# Side-chain swaps in a nanobody against ribosomal silencing factor RsfS

The target, RsfS: MNKTAEKQALIDKIVEAIQDVKGEDIMIFDLSNIENSVAETFVICSGNSNTQVAALAGSVEKKVRNELHDRPWHVEGAENAMWVLVDYVSVVVHIFQKQVREYYDIEELWGDAVITRIENE

The starting nanobody: QVQLQESGGGLVQPGGSLRLSCAASGDISSFNRMGWYRQSPGKQRELVATIIPGGYTAHVYSVKGRFTISRENAKNAWYLQMNSLKPEDTGVYYCHASASPDDESWGQGTQVTVSS

The two are predicted to dock like this:
């Protein structure tokens, strides 16, 4: 499987894992058009509580490990679960509590990206 | 409680460079966001560049390719390297950090003036 197909399979599984746990406001940022970006893709979603944010992160890691045999390079923020980062290098997953996402307004920071919105469940 | 102090501002000619530094009085490892804002007289304070979890950075469009934010956790500090400075970059530059929506800190500001 070439690297583009591998990245897309990773994105697809991440989105599925988020939907399995009812993650909200799923957005995919294609950063490949941004010069000097170290990441190619962000996947962003929200949970309503620290418990749901932790469950979202766990769902992503489990599904990607079980189905794609891949593990994150780095995970940050899991202990307080206000903003969890799960970093697969080419794809970086950002999982927020909703009020934290609104405060930091992270999607505006990469407004130059090509953005795909996934329909809420 | 984290206290922030800027340094490195000054007067520079167009096309010149400056490096701003922000020193924090406490451990910045728990911050969800740290960055630089600027304010010209009569205008609102605006974001310039930021660092988020994972060490990823973002810069506003008007400074992309010219400014670079970086951090040095061992010194509790982050920096703004400003190259190819223009008169419109003139303003007071503030460092900012946030551990949570309810726990944020601002520096006092350092003046940057770009004038021939």
């Amino acid at each position: 499987m070439n690297k583009t197909a591998e990245k897309q399979a990773l994105i697809d599984k991440i989105v599925e894992a988020i939907q399995d746990v009812k993650g909200e406001d799923i957005m995919i940022f294609d950063l490949s058009n941004i010069e000097n970006s170290v990441a190619e893709t962000f996947v962003i979603c929200s949970g309503n509580s620290n418990t749901q944010v932790a469950a979202l992160a766990g769902s992503v890691e489990k599904k990607v490990r079980n189905e794609l045999h891949d593990r994150p390079w780095h995970v940050e923020g899991a202990e307080n679960a206000m903003w969890v980062l799960v970093d697969y290098v080419s794809v970086v997953v950002h999982i927020f509590q909703k009020q934290v996402r609104e405060y930091y307004d992270i999607e505006e920071l990469w407004g130059d990206a090509v953005i795909t919105r996934i329909e809420n469940e | 409680q984290v206290q922030l102090q800027e340094s490195g501002g000054g007067l520079v000619q167009p096309g010149g460079s400056l490096r701003l530094s922000c020193a924090a009085s406490g451990d910045i490892s728990s911050f969800n966001r740290m960055g630089w804002y600027r304010q010209s007289p009569g205008k609102q304070r605006e974001l310039v560049a930021t660092i988020i979890p994972g060490g990823y950075t973002a810069h506003v469009y008007s400074v992309k390719g010219r400014f670079t934010i970086s951090r040095e956790n061992a010194k509790n500090a982050w920096y703004l390297q400003m190259n190819s400075l223009k008169p419109e970059d003139t303003g007071v530059y503030y460092c900012h950090a946030s551990a949570s929506p309810d726990d944020e800190s601002w520096g006092q500001g350092t003046q940057v003036t770009v004038s021939s």

The site on RsfS has a strand surface carrying E76, W83, L85, D87 and V92, and a helical region carrying Y103, Y104 and L109. Loops add M82, W110 and D112. The nanobody's CDR2 loop lies over the strands and target L109 and W110, CDR1 meets target W83 and Y104, and CDR3 runs past target M82 and the two tyrosines. Binder K64, in the framework, forms a salt bridge with target D112.

Residues are numbered sequentially along each chain, not by an antibody scheme. Every structure and effect reported here comes from a computer prediction of the interface, not from measurement. Each mutant is made from the running best, initially the starting nanobody, and compared with it.

1. The swap S98W puts the largest side chain in place of a CDR3 serine that lies against target Y104 and hydrogen bonds to it. The mutant ranks far worse. It cannot be placed reliably on the target, so its contacts are unknown. Tryptophan probably needs more room than the site offers, and it lacks the serine hydroxyl.

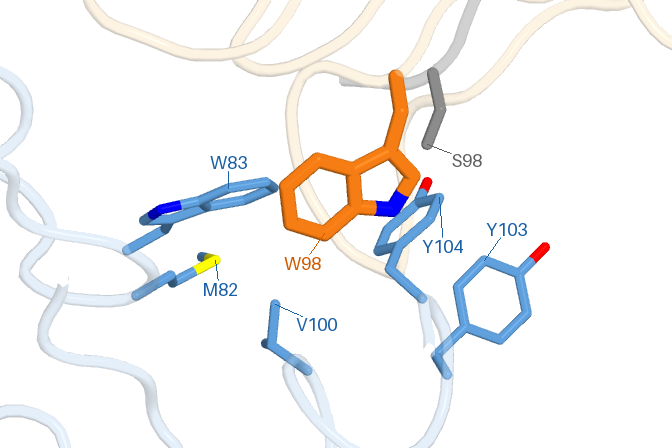
Binder swap S98W, with the old side chain in gray, the new one in orange, and target M82, W83, V100, Y103 and Y104 in blue. Throughout, dashed lines are the polar contacts of just the one model drawn; the text follows the consensus of the predictions, so the two can differ.

2. In CDR2, Y56L replaces a tyrosine that touches target V38, A39, L85 and V92 and hydrogen bonds to target D87. The predicted effect is strongly negative, and the modelled complex becomes uncertain. Leucine is hydrophobic, but it likely cannot match a ring that covers a nonpolar patch while holding a hydroxyl out to an acid.

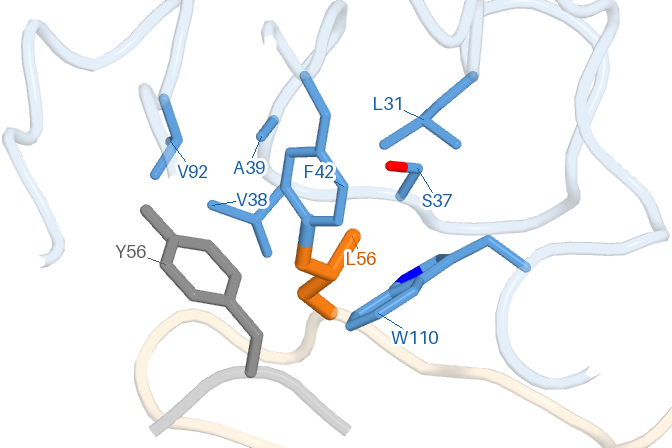
Binder swap Y56L among target residues including V38, A39, F42, V92 and W110.

3. S98L exchanges the CDR3 serine that hydrogen bonds to target Y104 for a medium-sized hydrophobic residue. This mutant ranks far worse, with no dependable placement. Leucine is much smaller than tryptophan, which suggests that even modest bulk, or the loss of the hydroxyl, is costly here.

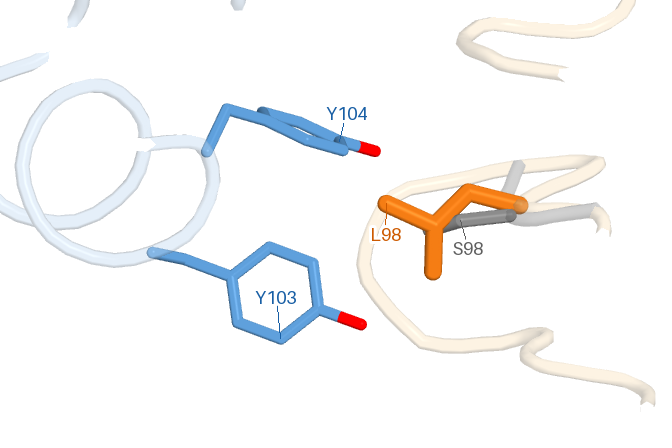
Binder swap S98L, laid onto the earlier design's pose, beside target Y103 and Y104.

4. N32D turns an amide into an acid in CDR1, where the asparagine touches target W83 and Y104 and hydrogen bonds to the latter. A large negative effect is predicted, and the binder's position is left in doubt. Since the shape hardly changes, the likely cause is the loss of a hydrogen bond donor or the burial of a charge against aromatic rings.

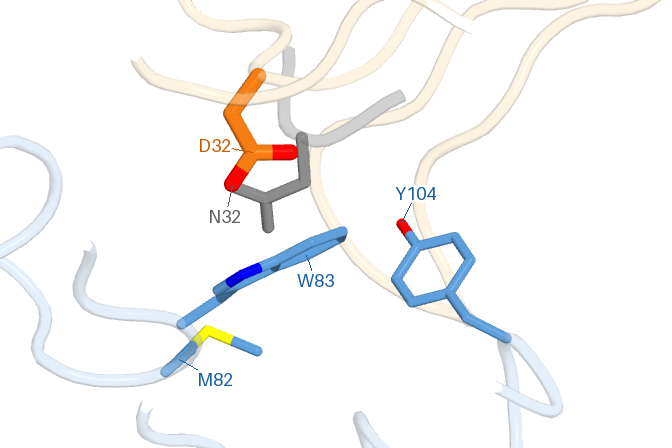
Binder swap N32D with target M82, W83 and Y104.

5. Binder E104, in CDR3, hydrogen bonds to target Y103, and E104M substitutes a nonpolar chain of similar length. The mutant ranks far worse. No trustworthy complex emerges, but a plausible reason is that methionine is a poor substitute for a carboxylate as a hydrogen bond acceptor.

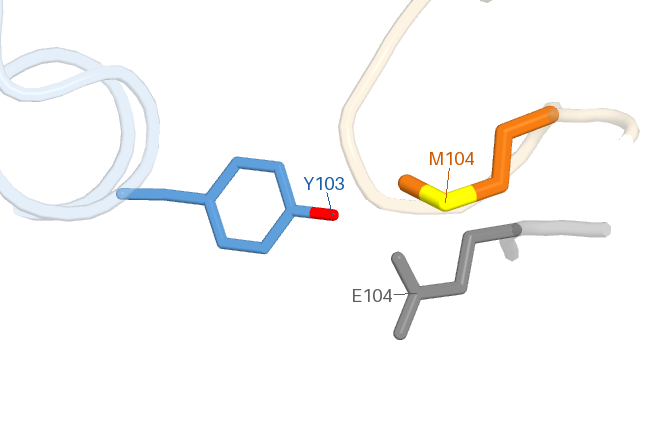
Binder swap E104M next to target Y103.

6. T57I enlarges a CDR2 threonine that only grazes target W110, and removes its hydroxyl. The predicted effect is strongly negative, with no settled arrangement of the two proteins. So faint a contact does not explain this; the extra bulk may disturb CDR2 itself.

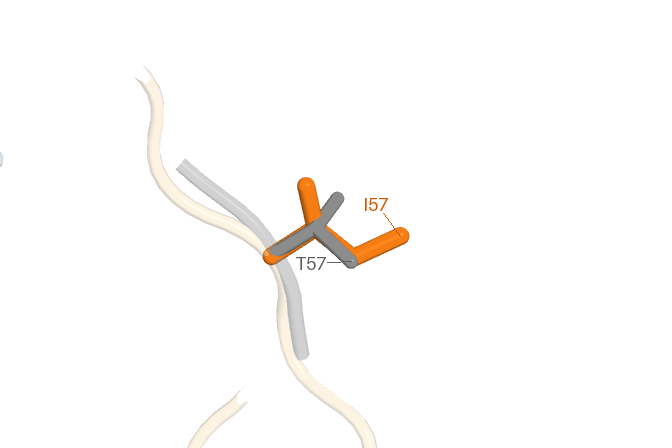
Binder swap T57I, with no target residue near enough to be drawn.

7. E104Y puts an aromatic ring in place of the binder glutamate that hydrogen bonds to target Y103. It ranks worse. The new tyrosine finds no lasting partner on the target, and binder S98 no longer rests against target Y104, although binder A58 gains a contact with target L109. The missing carboxylate is again a likely cause.

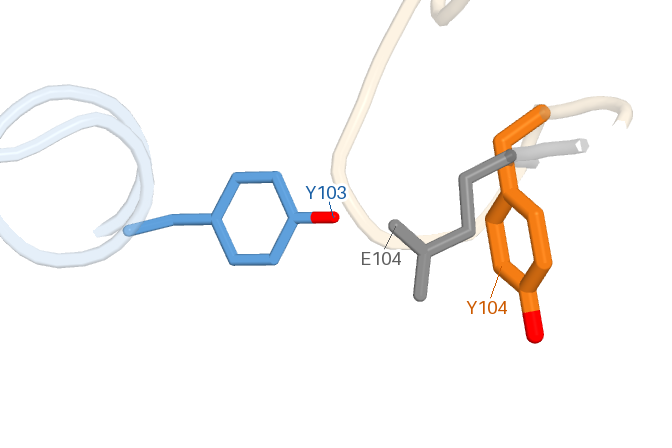
Binder swap E104Y next to target Y103.

8. P101A removes a CDR3 proline ring that sits against target Y103. The mutant ranks far worse, and its placement is unreliable. Proline offers a nonpolar face to aromatic rings and also restrains the backbone, so alanine may give up both contact and loop shape.

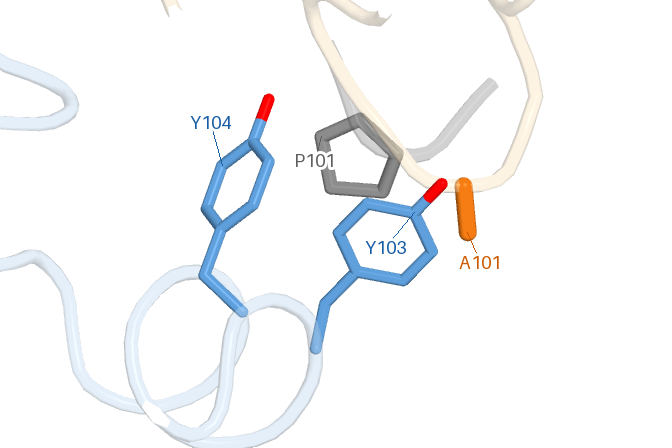
Binder swap P101A, laid onto the earlier design's pose, with target Y103 and Y104.

9. S100D adds a negative charge where a CDR3 serine touches target M82. The predicted effect is large and negative, and no contacts can be read with confidence. A carboxylate beside methionine would probably lose water without gaining a polar partner.

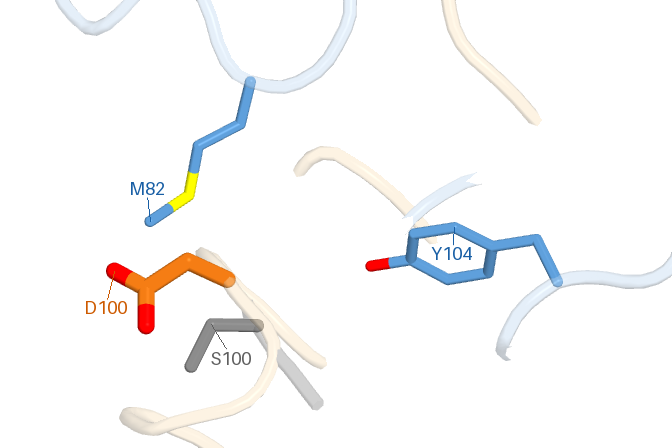
Binder swap S100D with target M82 and Y104.

10. I52A shortens a CDR2 isoleucine that lies against target W83 and W110. This mutant ranks far worse and has no well-defined position on the target. A methyl group likely leaves a gap where isoleucine fills the hydrophobic space by the two tryptophans.

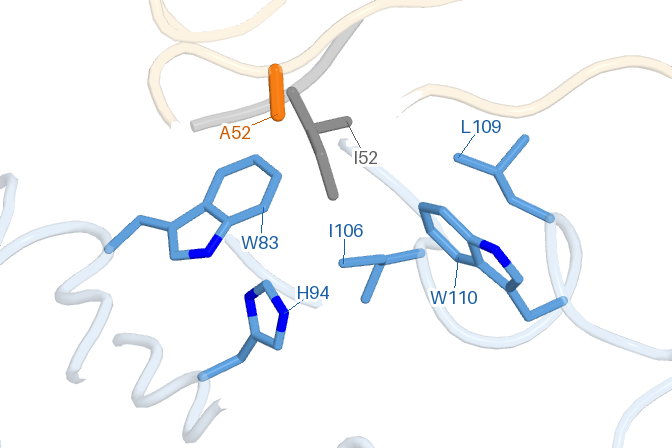
Binder swap I52A, laid onto the earlier design's pose, among target W83, H94, I106, L109 and W110.

11. T50A trims the CDR2 threonine that contacts target L109. The predicted effect is negative. Alanine only brushes that leucine, which binder L47 and A58 now touch, while binder N32 loses its packing against target W83 and Y104. The smaller residue may let the binder shift at the expense of CDR1.

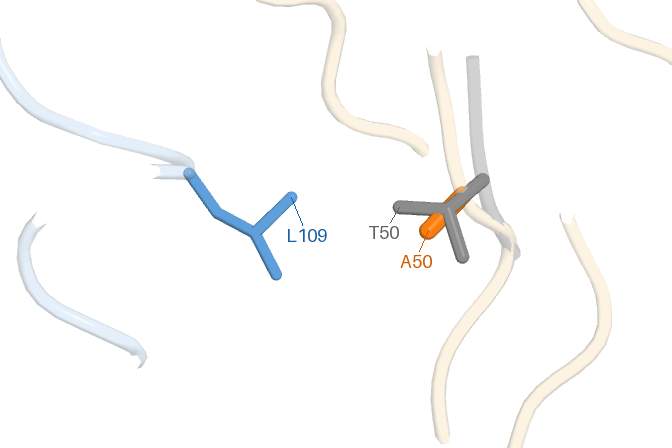
Binder swap T50A beside target L109.

12. T50M gives the same position, in contact with target L109, a longer and more flexible side chain. The mutant ranks far worse, and the complex is too uncertain to interpret. Taken with the alanine result, this suggests a space suited to threonine's size or its hydroxyl. The starting nanobody is still the running best.

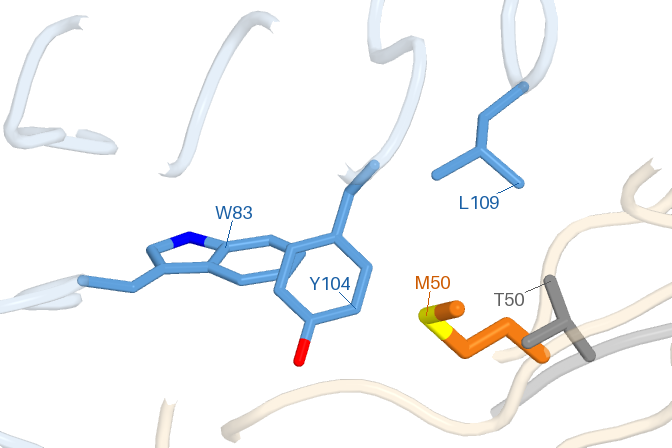
Binder swap T50M with target W83, Y104 and L109.

13. T57A shrinks the CDR2 threonine that grazes target W110. The mutant ranks better and becomes the running best. Alanine makes equally little contact, but binder A58 now reaches target L109, and binder P101 reaches target Y104. The benefit seems indirect: a small, unbranched residue may let the loop settle, which would also fit the isoleucine result.

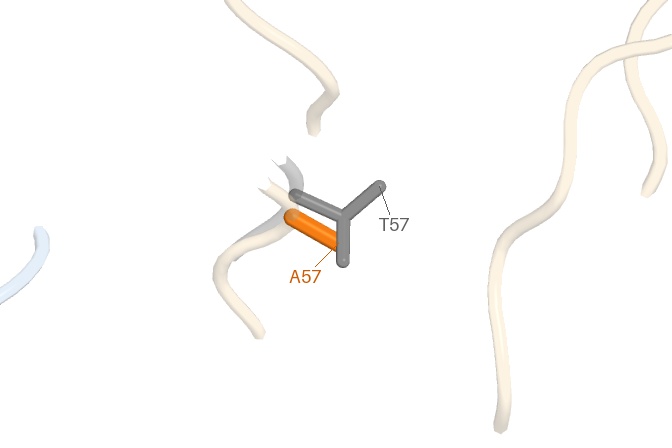
Binder swap T57A, with no target residue near enough to be drawn.

14. A99P, added to T57A, places a proline in CDR3 where alanine scarcely meets target Y104. The predicted effect is positive, and the swap is carried forward. The proline itself hardly touches that tyrosine, but the backbones of binder S100 and D102 gain hydrogen bonds to target Y104 and Y103, respectively, and binder P101 gains a contact with target M82. Proline probably holds the loop in a shape that suits the two tyrosines.

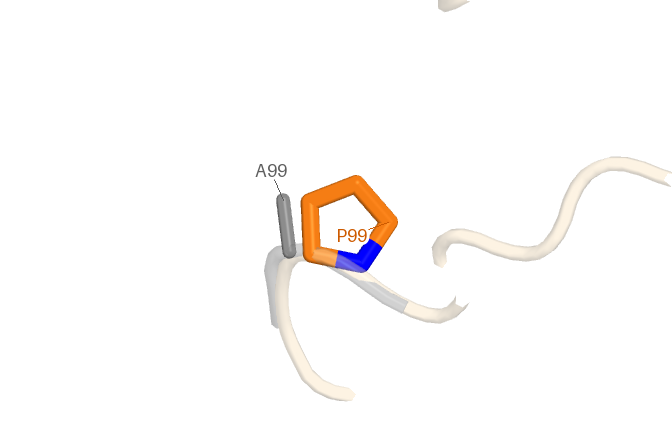
Binder swap A99P, with no target residue close enough to appear.

15. S98D puts an acid in place of the CDR3 serine, which in the running best touches target Y104 and hydrogen bonds to it through both side chain and backbone. The mutant ranks far worse and cannot be positioned reliably. Aromatic, aliphatic and acidic replacements all fare alike, suggesting a close fit around a small, neutral hydroxyl.

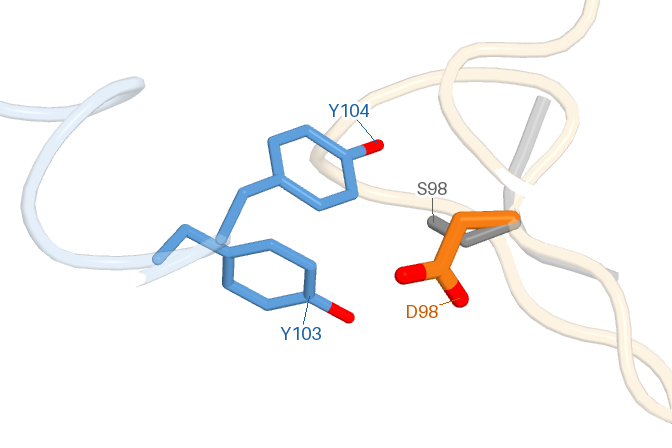
Binder swap S98D, laid onto the earlier design's pose, beside target Y103 and Y104.

16. P53R replaces a CDR2 proline that rests on target W83 with a long, positively charged residue. It ranks better, so the running best now carries T57A, A99P and P53R. Arginine keeps the tryptophan contact, extends to target L85 and E76, and forms a salt bridge with that glutamate. Binder G54 loses its backbone hydrogen bond to target E76, while binder E104 gains packing against target Y103. The charge pair and wider coverage of the strands likely outweigh the lost bond.

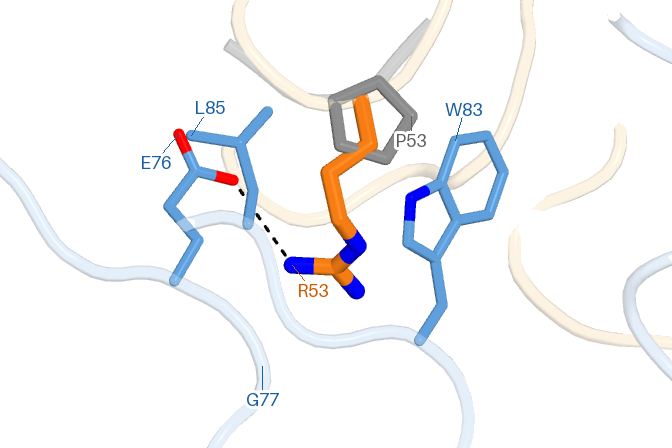
Binder swap P53R with target E76, G77, W83 and L85.

17. E104I substitutes a branched hydrophobic residue for the binder glutamate, which now both lies against target Y103 and hydrogen bonds to it. The predicted effect is negative, and the swap is not kept. Isoleucine only skims the tyrosine, although binder S98 gains a backbone hydrogen bond to target Y104. All three replacements remove the carboxylate, the likely common cause; the contacts do not explain why methionine costs more.

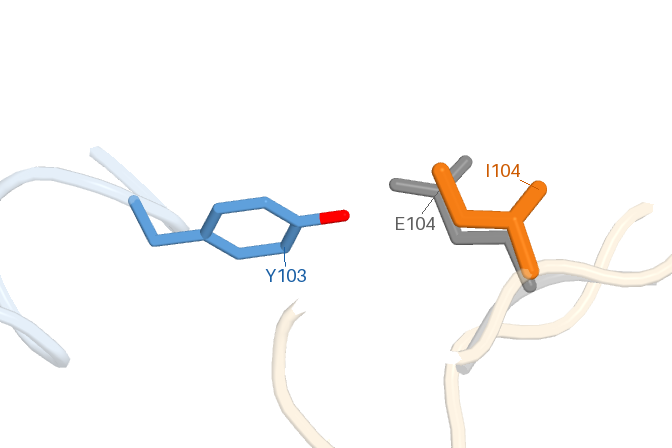
Binder swap E104I next to target Y103.

18. Y56V shortens the CDR2 tyrosine, which in the running best touches target A39, F42, L85, V92 and W110 and hydrogen bonds to target D87. The mutant ranks far worse. Valine keeps only target F42 and W110, and binder E104 loses its packing against target Y103. As with leucine, hydrophobic character alone seems unable to replace tyrosine's reach and hydroxyl.

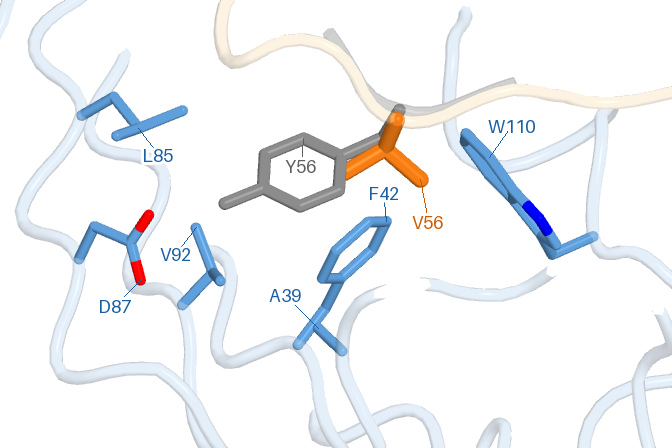
Binder swap Y56V among target A39, F42, L85, D87, V92 and W110.

The best design overall carries P53R, T57A and A99P. It ranks far better than the starting nanobody, and its interface is predicted with confidence.

Its sequence: QVQLQESGGGLVQPGGSLRLSCAASGDISSFNRMGWYRQSPGKQRELVATIIRGGYAAHVYSVKGRFTISRENAKNAWYLQMNSLKPEDTGVYYCHASPSPDDESWGQGTQVTVSS

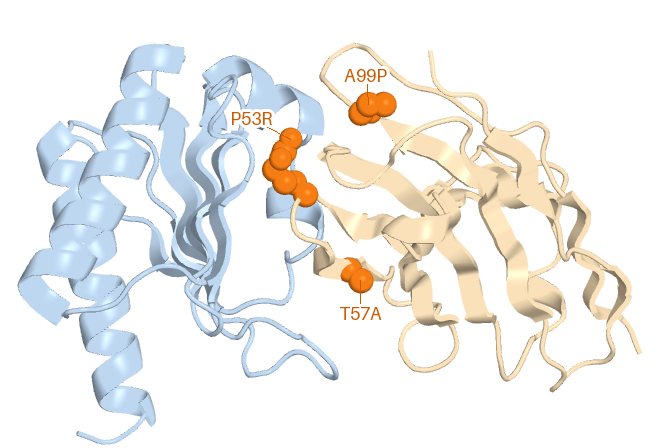
The whole final complex, with the target in pale blue, the binder in pale orange, and the side chains changed by P53R, T57A and A99P as orange spheres.

## What RsfS wants from a binder

Over the target's strands and nearby loops, the predictions favor hydrophobic coverage combined with polar groups that meet the acids. Binder Y56 spans the patch around target L85 and V92 and bonds to target D87. Binder R53 lies on target W83 and pairs with target E76. Binder I52 supplies nonpolar bulk against target W83, I106 and W110, and binder T50 suits target L109 better than alanine or methionine does.

Around target Y103 and Y104, the predictions favor specific hydrogen bonds and a restrained CDR3. On the binder, this means a neutral amide at 32, serines at 98 and 100, prolines at 99 and 101, and a glutamate at 104. Binder R33, A58 and K64 also contact the target throughout, but no mutant tests them.

The swaps that the predictions disfavor are added bulk at binder positions 50, 57 and 98, aspartate at 32, 98 and 100, smaller side chains at 50, 52, 56 and 101, and loss of the acid at 104. Positions that hardly touch the target also deserve attention: alanine at 57 and proline at 99 each improve the predicted interface, apparently by helping other binder residues make contact.